The target is a DUF1795 domain-containing protein from Pseudoalteromonas, and the sequence used here may be a single domain of it.

Target sequence: MPALSPNPSFTVTTEHGELIFQLQTAENITGGLHSKYELDLASYFIALKNKDKPAIDYNIAYQVHELLSPNDIGIFNTGDWLAVSLTNNTRSFDELFIFNKSSQHILHIGGQFDSLEAKTLLAQFRLP

The site is a largely hydrophobic surface of strands, bordered by loops and helices. The binder is a 63-residue minibinder that covers it with two helices and their connecting loop.

Starting binder sequence: SSSLSSGVSEEELKELKELGKKAIKIIIRLKNAGDDGDEDSLTEEELEIIEELMEKFDKVYNQ

Binder helix 1 runs from target Phe10 past Phe21 toward Phe113 and Phe76. The connecting loop lies along target Asn77 and Thr78, and helix 2 returns across target Trp81 and Leu107 to Pro8. All structures and binding effects described here are computed predictions, and none has been measured.

## Mutant 1: I50Y

Binder Ile50, in helix 2, sits against target Trp81, Ile98 and Leu107. Replacing it with tyrosine is predicted to be strongly deleterious, so the starting design remains the running best. Tyr50 meets the same residues, while binder Ser41 loses its hydrogen bond to the target Asn77 backbone and binder Lys31 gains a salt bridge with target Glu117. A bulky ring with a polar hydroxyl probably fits this hydrophobic patch poorly.

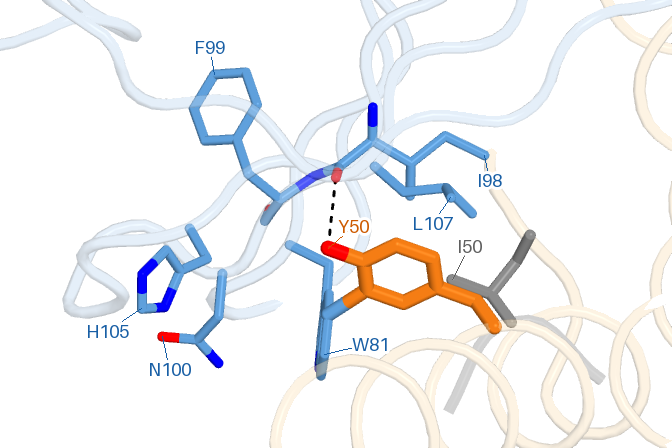
I50Y, with the old side chain in gray, the new one in orange, and target residues including Trp81, Ile98 and Leu107 in blue. In every panel, a dashed line is a polar contact in that particular model; a bond that most other predictions lack is treated as absent in the text.

## Mutant 2: K17T

This change puts threonine in place of helix 1 Lys17, which rests on target Phe10. The predicted effect is neutral, and lysine stays. Thr17 touches target Val12 instead, while binder Lys21 loses Val12 and binder Met54 loses target Ile106. The exchanged contacts may simply be of similar worth.

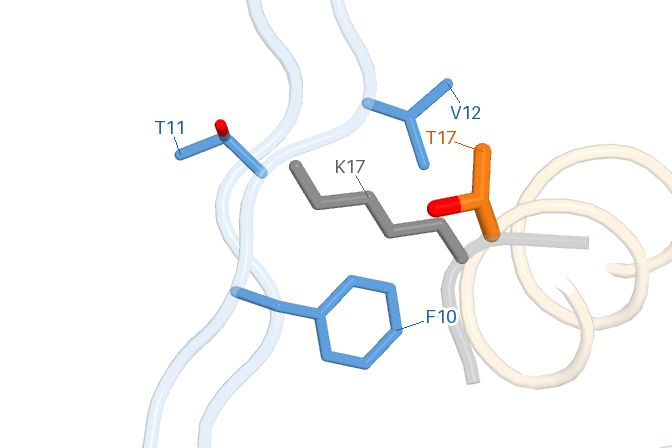
K17T beside target Phe10, Thr11 and Val12.

## Mutant 3: L4V

Leu4, in the binder's N-terminal tail, has no lasting contact with the target. The valine mutant performs much like the running best in silico and is not kept. Val4 is equally unengaged, which probably explains the tolerance. Elsewhere, binder Ser41 gains backbone hydrogen bonds to target Asn77 and Thr78, and binder Asp58 loses its bond to target His105.

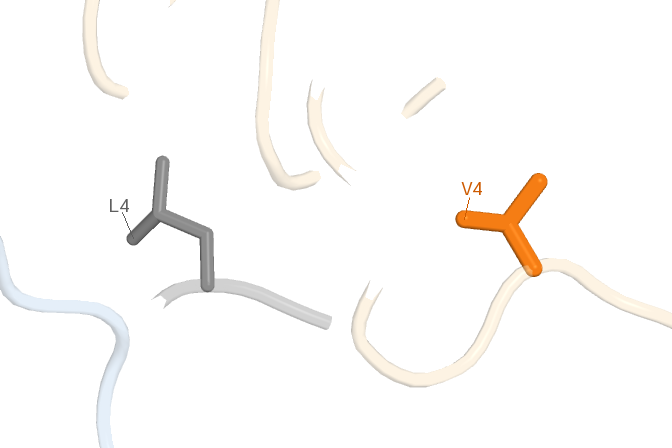
L4V, with the old binder laid onto the new pose and no target residue near enough to draw.

## Mutant 4: E55D

Binder Glu55 lies in helix 2 without engaging the target. Shortening it to aspartate is predicted to be neutral, and the change is dropped. Asp55 keeps the charge and also finds no partner, so the interface likely senses little difference, although binder Lys31 gains a salt bridge with target Glu117.

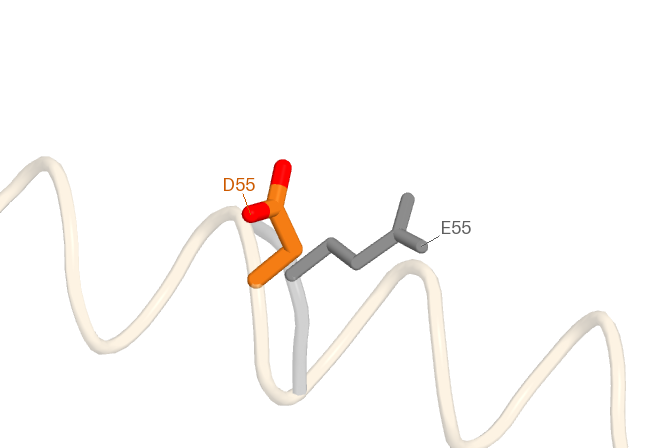
E55D, with no target residue within drawing range.

## Mutant 5: D58E

Asp58, in binder helix 2, hydrogen-bonds to target His105. With glutamate here, the mutant outperforms the starting design in silico and becomes the running best. Glu58 keeps the hydrogen bond and also lies against target Leu23. Its extra methylene plausibly supplies nonpolar packing while leaving the carboxylate within reach of the histidine. Farther away, binder Lys31 pairs with target Glu117, while binder Asp35 loses its salt bridge to target Lys49 and binder Ser41 its hydrogen bond to target Asn77.

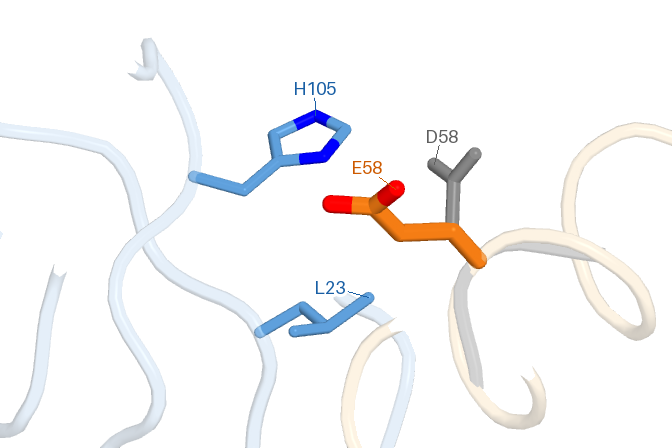
D58E with target Leu23 and His105.

## Mutant 6: D38Y

Asp38, in the binder's connecting loop, only grazes target Phe76. Tyrosine at this position is predicted to be deleterious and is discarded. Tyr38 merely brushes target Asn77. Binder Ser41 replaces Asp40 against target Phe76, and binder Ile24 and Lys31 lose their packing on target Leu116 and Phe113, respectively. The ring seems to add little while unsettling helix 1.

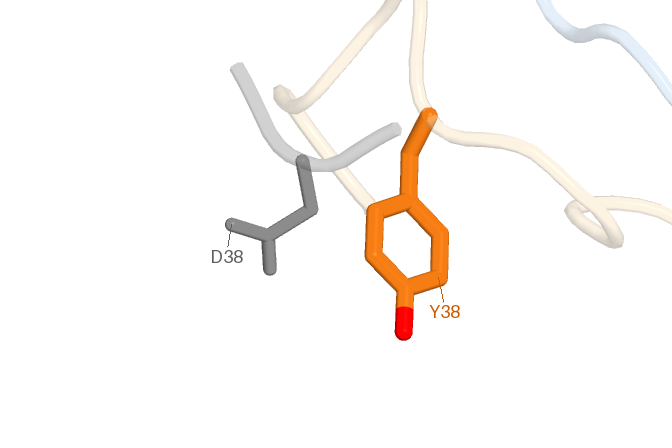
D38Y, with the old binder overlaid on the new pose and no target residue close enough to show.

## Mutant 7: S3Y

Ser3, a tail residue with no stable target partner, becomes tyrosine. The prediction is neutral, so the binder keeps serine. Tyr3 leans on target Pro6 and forms a backbone hydrogen bond with target Ser9, while binder Asp40 leaves target Phe76. The cost of ordering a flexible tail may cancel what the new contacts offer.

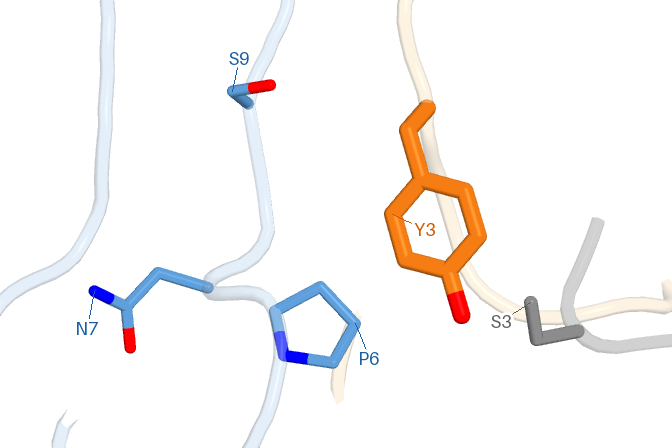
S3Y near target Pro6, Asn7 and Ser9, with the old binder laid onto the new pose.

## Mutant 8: G37Y

Binder Gly37 sits in the connecting loop and makes no persistent target contact. The tyrosine mutant underperforms in silico, and glycine is retained. Tyr37 skims target Ile75, Phe76 and Asn77. Binder Ser41 takes over from Asp40 on target Phe76 and gains backbone hydrogen bonds to target Asn77 and Thr78. These contacts do not explain the decline, but the loop may need glycine's conformational freedom.

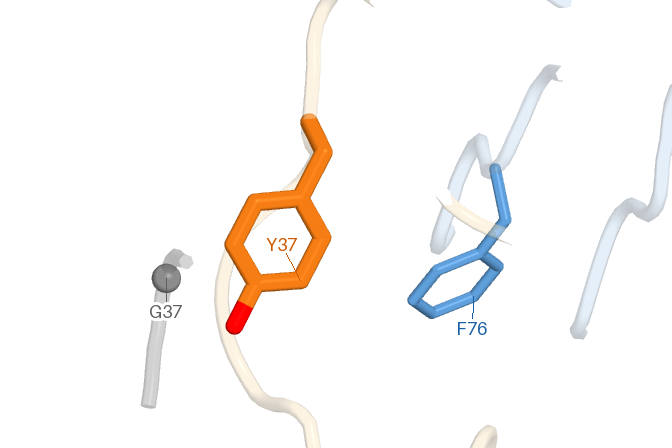
G37Y near target Phe76, with the old binder overlaid on the new pose.

## Mutant 9: D40N

In the running best, loop residue Asp40 lies against target Phe76. Removing its charge with asparagine is predicted to be neutral, and the change is not carried forward. Asn40 keeps that contact, and binder Ser41 regains its hydrogen bond to the target Asn77 backbone. The negative charge appears dispensable here.

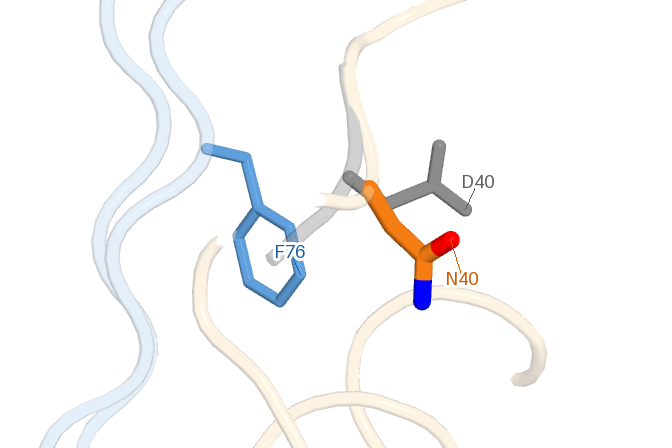
D40N next to target Phe76.

## Mutant 10: K17R

Binder Lys17, resting on target Phe10, now becomes arginine. This mutant is about level with the running best in silico and is set aside. Arg17 makes only glancing contact with target Phe10, Thr11 and Val12. Together with the threonine result, this suggests that little depends on lysine's particular packing.

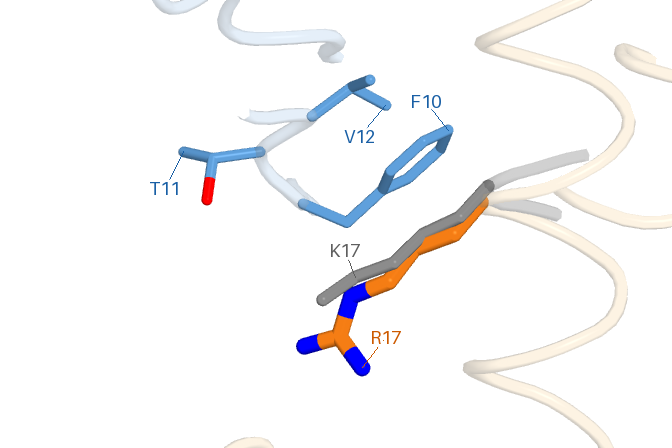
K17R alongside target Phe10, Thr11 and Val12.

## Mutant 11: L47R

Leu47, early in binder helix 2, presses against target Trp81. Arginine is predicted to be deleterious here, so leucine stays. Arg47 still contacts the tryptophan, but a charged group is probably a poorer cover for this surface than a compact hydrocarbon. Among other shifts, binder Ile24 replaces Lys21 on target Val12, and binder Ala33 loses target Phe76.

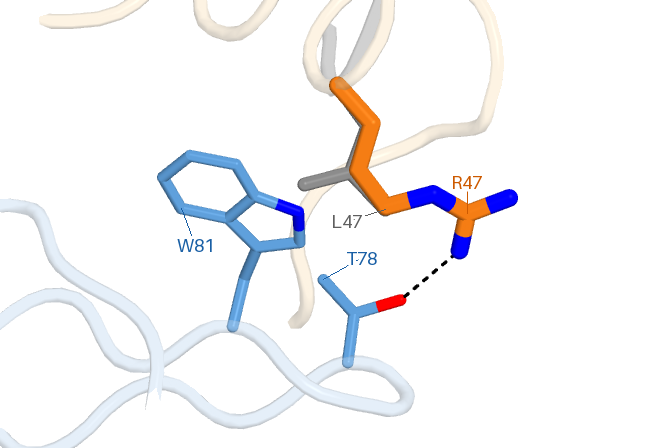
L47R with target Thr78 and Trp81.

## Mutant 12: Y61V

Tyr61, near the end of binder helix 2, covers target Pro8. The change to valine is neutral in silico and is not adopted. Val61 still reaches the proline, and binder Ser3 picks up hydrogen bonds with target Asn7 and Ser9. A small nonpolar side chain seems sufficient at this edge.

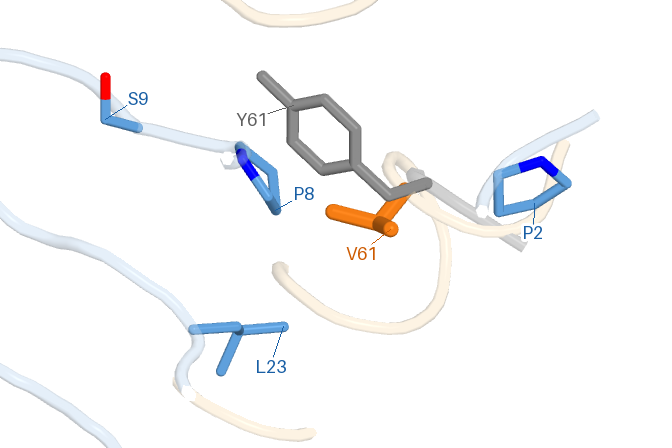
Y61V among target Pro2, Pro8, Ser9 and Leu23.

## Mutant 13: L16M

Binder Leu16 is among the helix 1 residues surrounding target Phe10. With methionine in its place, the design underperforms in silico and is dropped. Met16 keeps the contact, binder Leu4 joins it, and binder Tyr61 reaches target Leu23, but binder Lys31 loses its salt bridge to target Glu117. Branched leucine may fit the ring better than flexible methionine, though the contacts alone do not settle this.

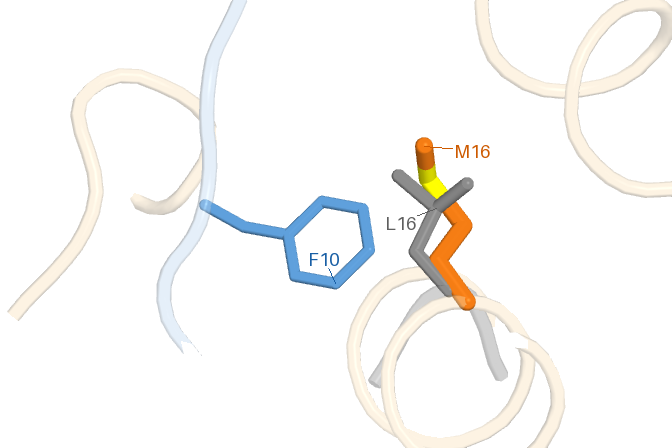
L16M against target Phe10.

## Mutant 14: K21M

Methionine replaces binder Lys21, which touches target Val12 from helix 1. The change is predicted to be deleterious and is not kept. Met21 contacts both target Val12 and Thr14, while binder Asp40 comes off target Phe76. The contacts give no clear cause, but losing a charge at a partly exposed position could contribute.

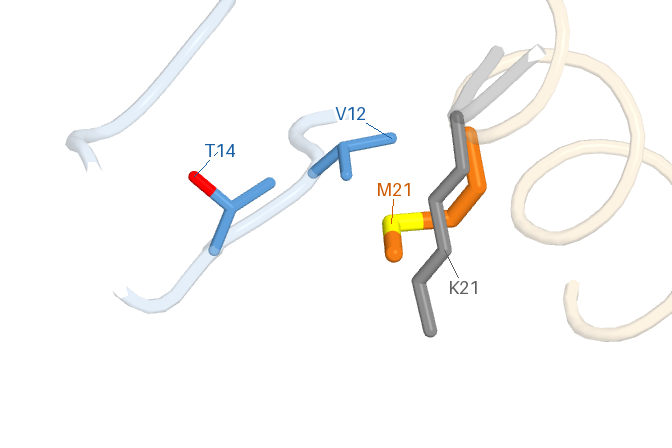
K21M with target Val12 and Thr14.

## Mutant 15: A33M

Ala33, at the end of binder helix 1, abuts target Phe76. Enlarging it to methionine is predicted to be neutral, leaving the running best unchanged. Met33 stays on the same ring, where binder Ser41 replaces Asp40 and gains backbone hydrogen bonds to target Asn77 and Thr78. Binder Lys31 loses its salt bridge to target Glu117. There appears to be room for the longer side chain, but no new partner for it.

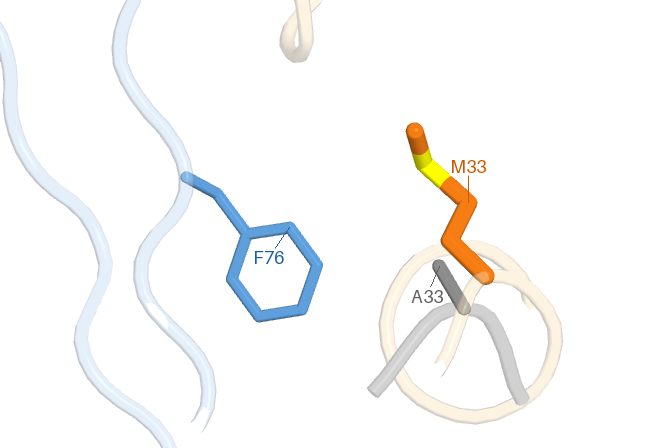
A33M beside target Phe76.

## Mutant 16: K25L

Binder Lys25, in helix 1, has no consistent contact with the target. Leucine is predicted to be beneficial, and this mutant, which also carries D58E, becomes the running best. Leu25 packs against Leu122 on a target helix. Binder Lys21 moves from target Val12 to Phe125, and binder Ile24 gains target Val12 and Phe21, while binder Ile28 and Leu30 lose target Thr120 and Leu96, respectively. Leucine likely widens the binder's hydrophobic face to meet a nonpolar surface that lysine suits poorly.

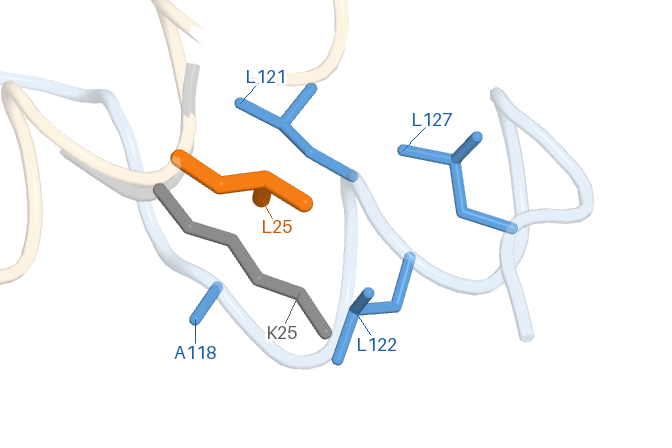
K25L with target Ala118, Leu121, Leu122 and Leu127.

## Mutant 17: F57W

Phe57, in binder helix 2, nestles among target Pro8, Ser9, Phe10, Phe21, Gln22, Leu23 and Leu107. The tryptophan mutant underperforms by a wide margin in silico and is rejected. Trp57 retains all those neighbors except Ser9, and binder Leu30 and Met54 gain target Leu96 and Leu23, respectively. The larger indole probably strains a pocket that phenylalanine already fills.

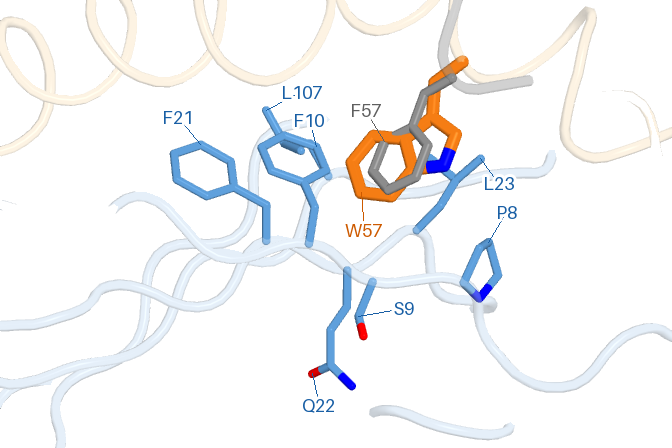
F57W surrounded by target residues including Pro8, Phe10, Phe21, Leu23 and Leu107.

## The final design

The best design overall carries D58E and K25L, and it far outperforms the start in silico, with a confidently predicted interface.

Final binder sequence: SSSLSSGVSEEELKELKELGKKAILIIIRLKNAGDDGDEDSLTEEELEIIEELMEKFEKVYNQ

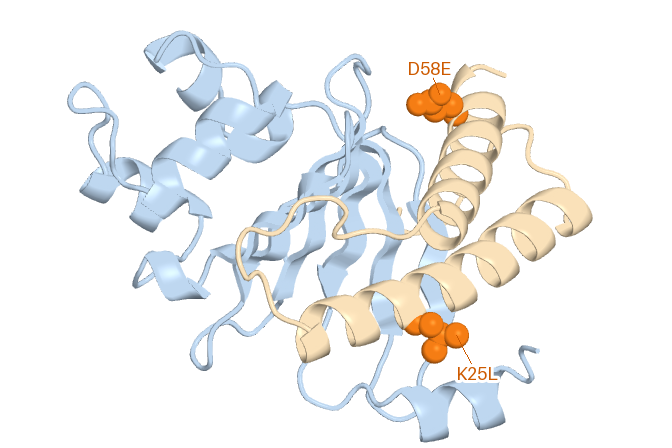
The final complex, with the target in pale blue, the binder in pale orange, and the side chains changed by K25L and D58E as orange spheres.

## What this target wants from a binder

The predictions favor a closely fitted hydrophobic core. On helix 2, that means Phe57 in the pocket lined by target Phe10, Phe21 and Leu107, with aliphatic Ile50 and Leu47 against target Trp81. On helix 1, leucine is preferred to methionine at position 16, against target Phe10. Binder Ile24, Ile27, Ile28, Leu53 and Met54 also carry the modelled interface, as do backbone hydrogen bonds from the connecting loop to target Asn77 and Thr78, though their contributions are not tested directly.

At the rim, the predictions favor leucine at binder position 25, facing target Leu122, and glutamate at 58, long enough to touch target Leu23 while bonding to His105. Binder positions 3, 4, 17, 33, 40, 55 and 61 tolerate the changes tried without predicted gain. The predictions argue most strongly against larger aromatic side chains at 50 and 57, and also against arginine at 47, methionine in place of Lys21, and tyrosine at loop positions 37 and 38.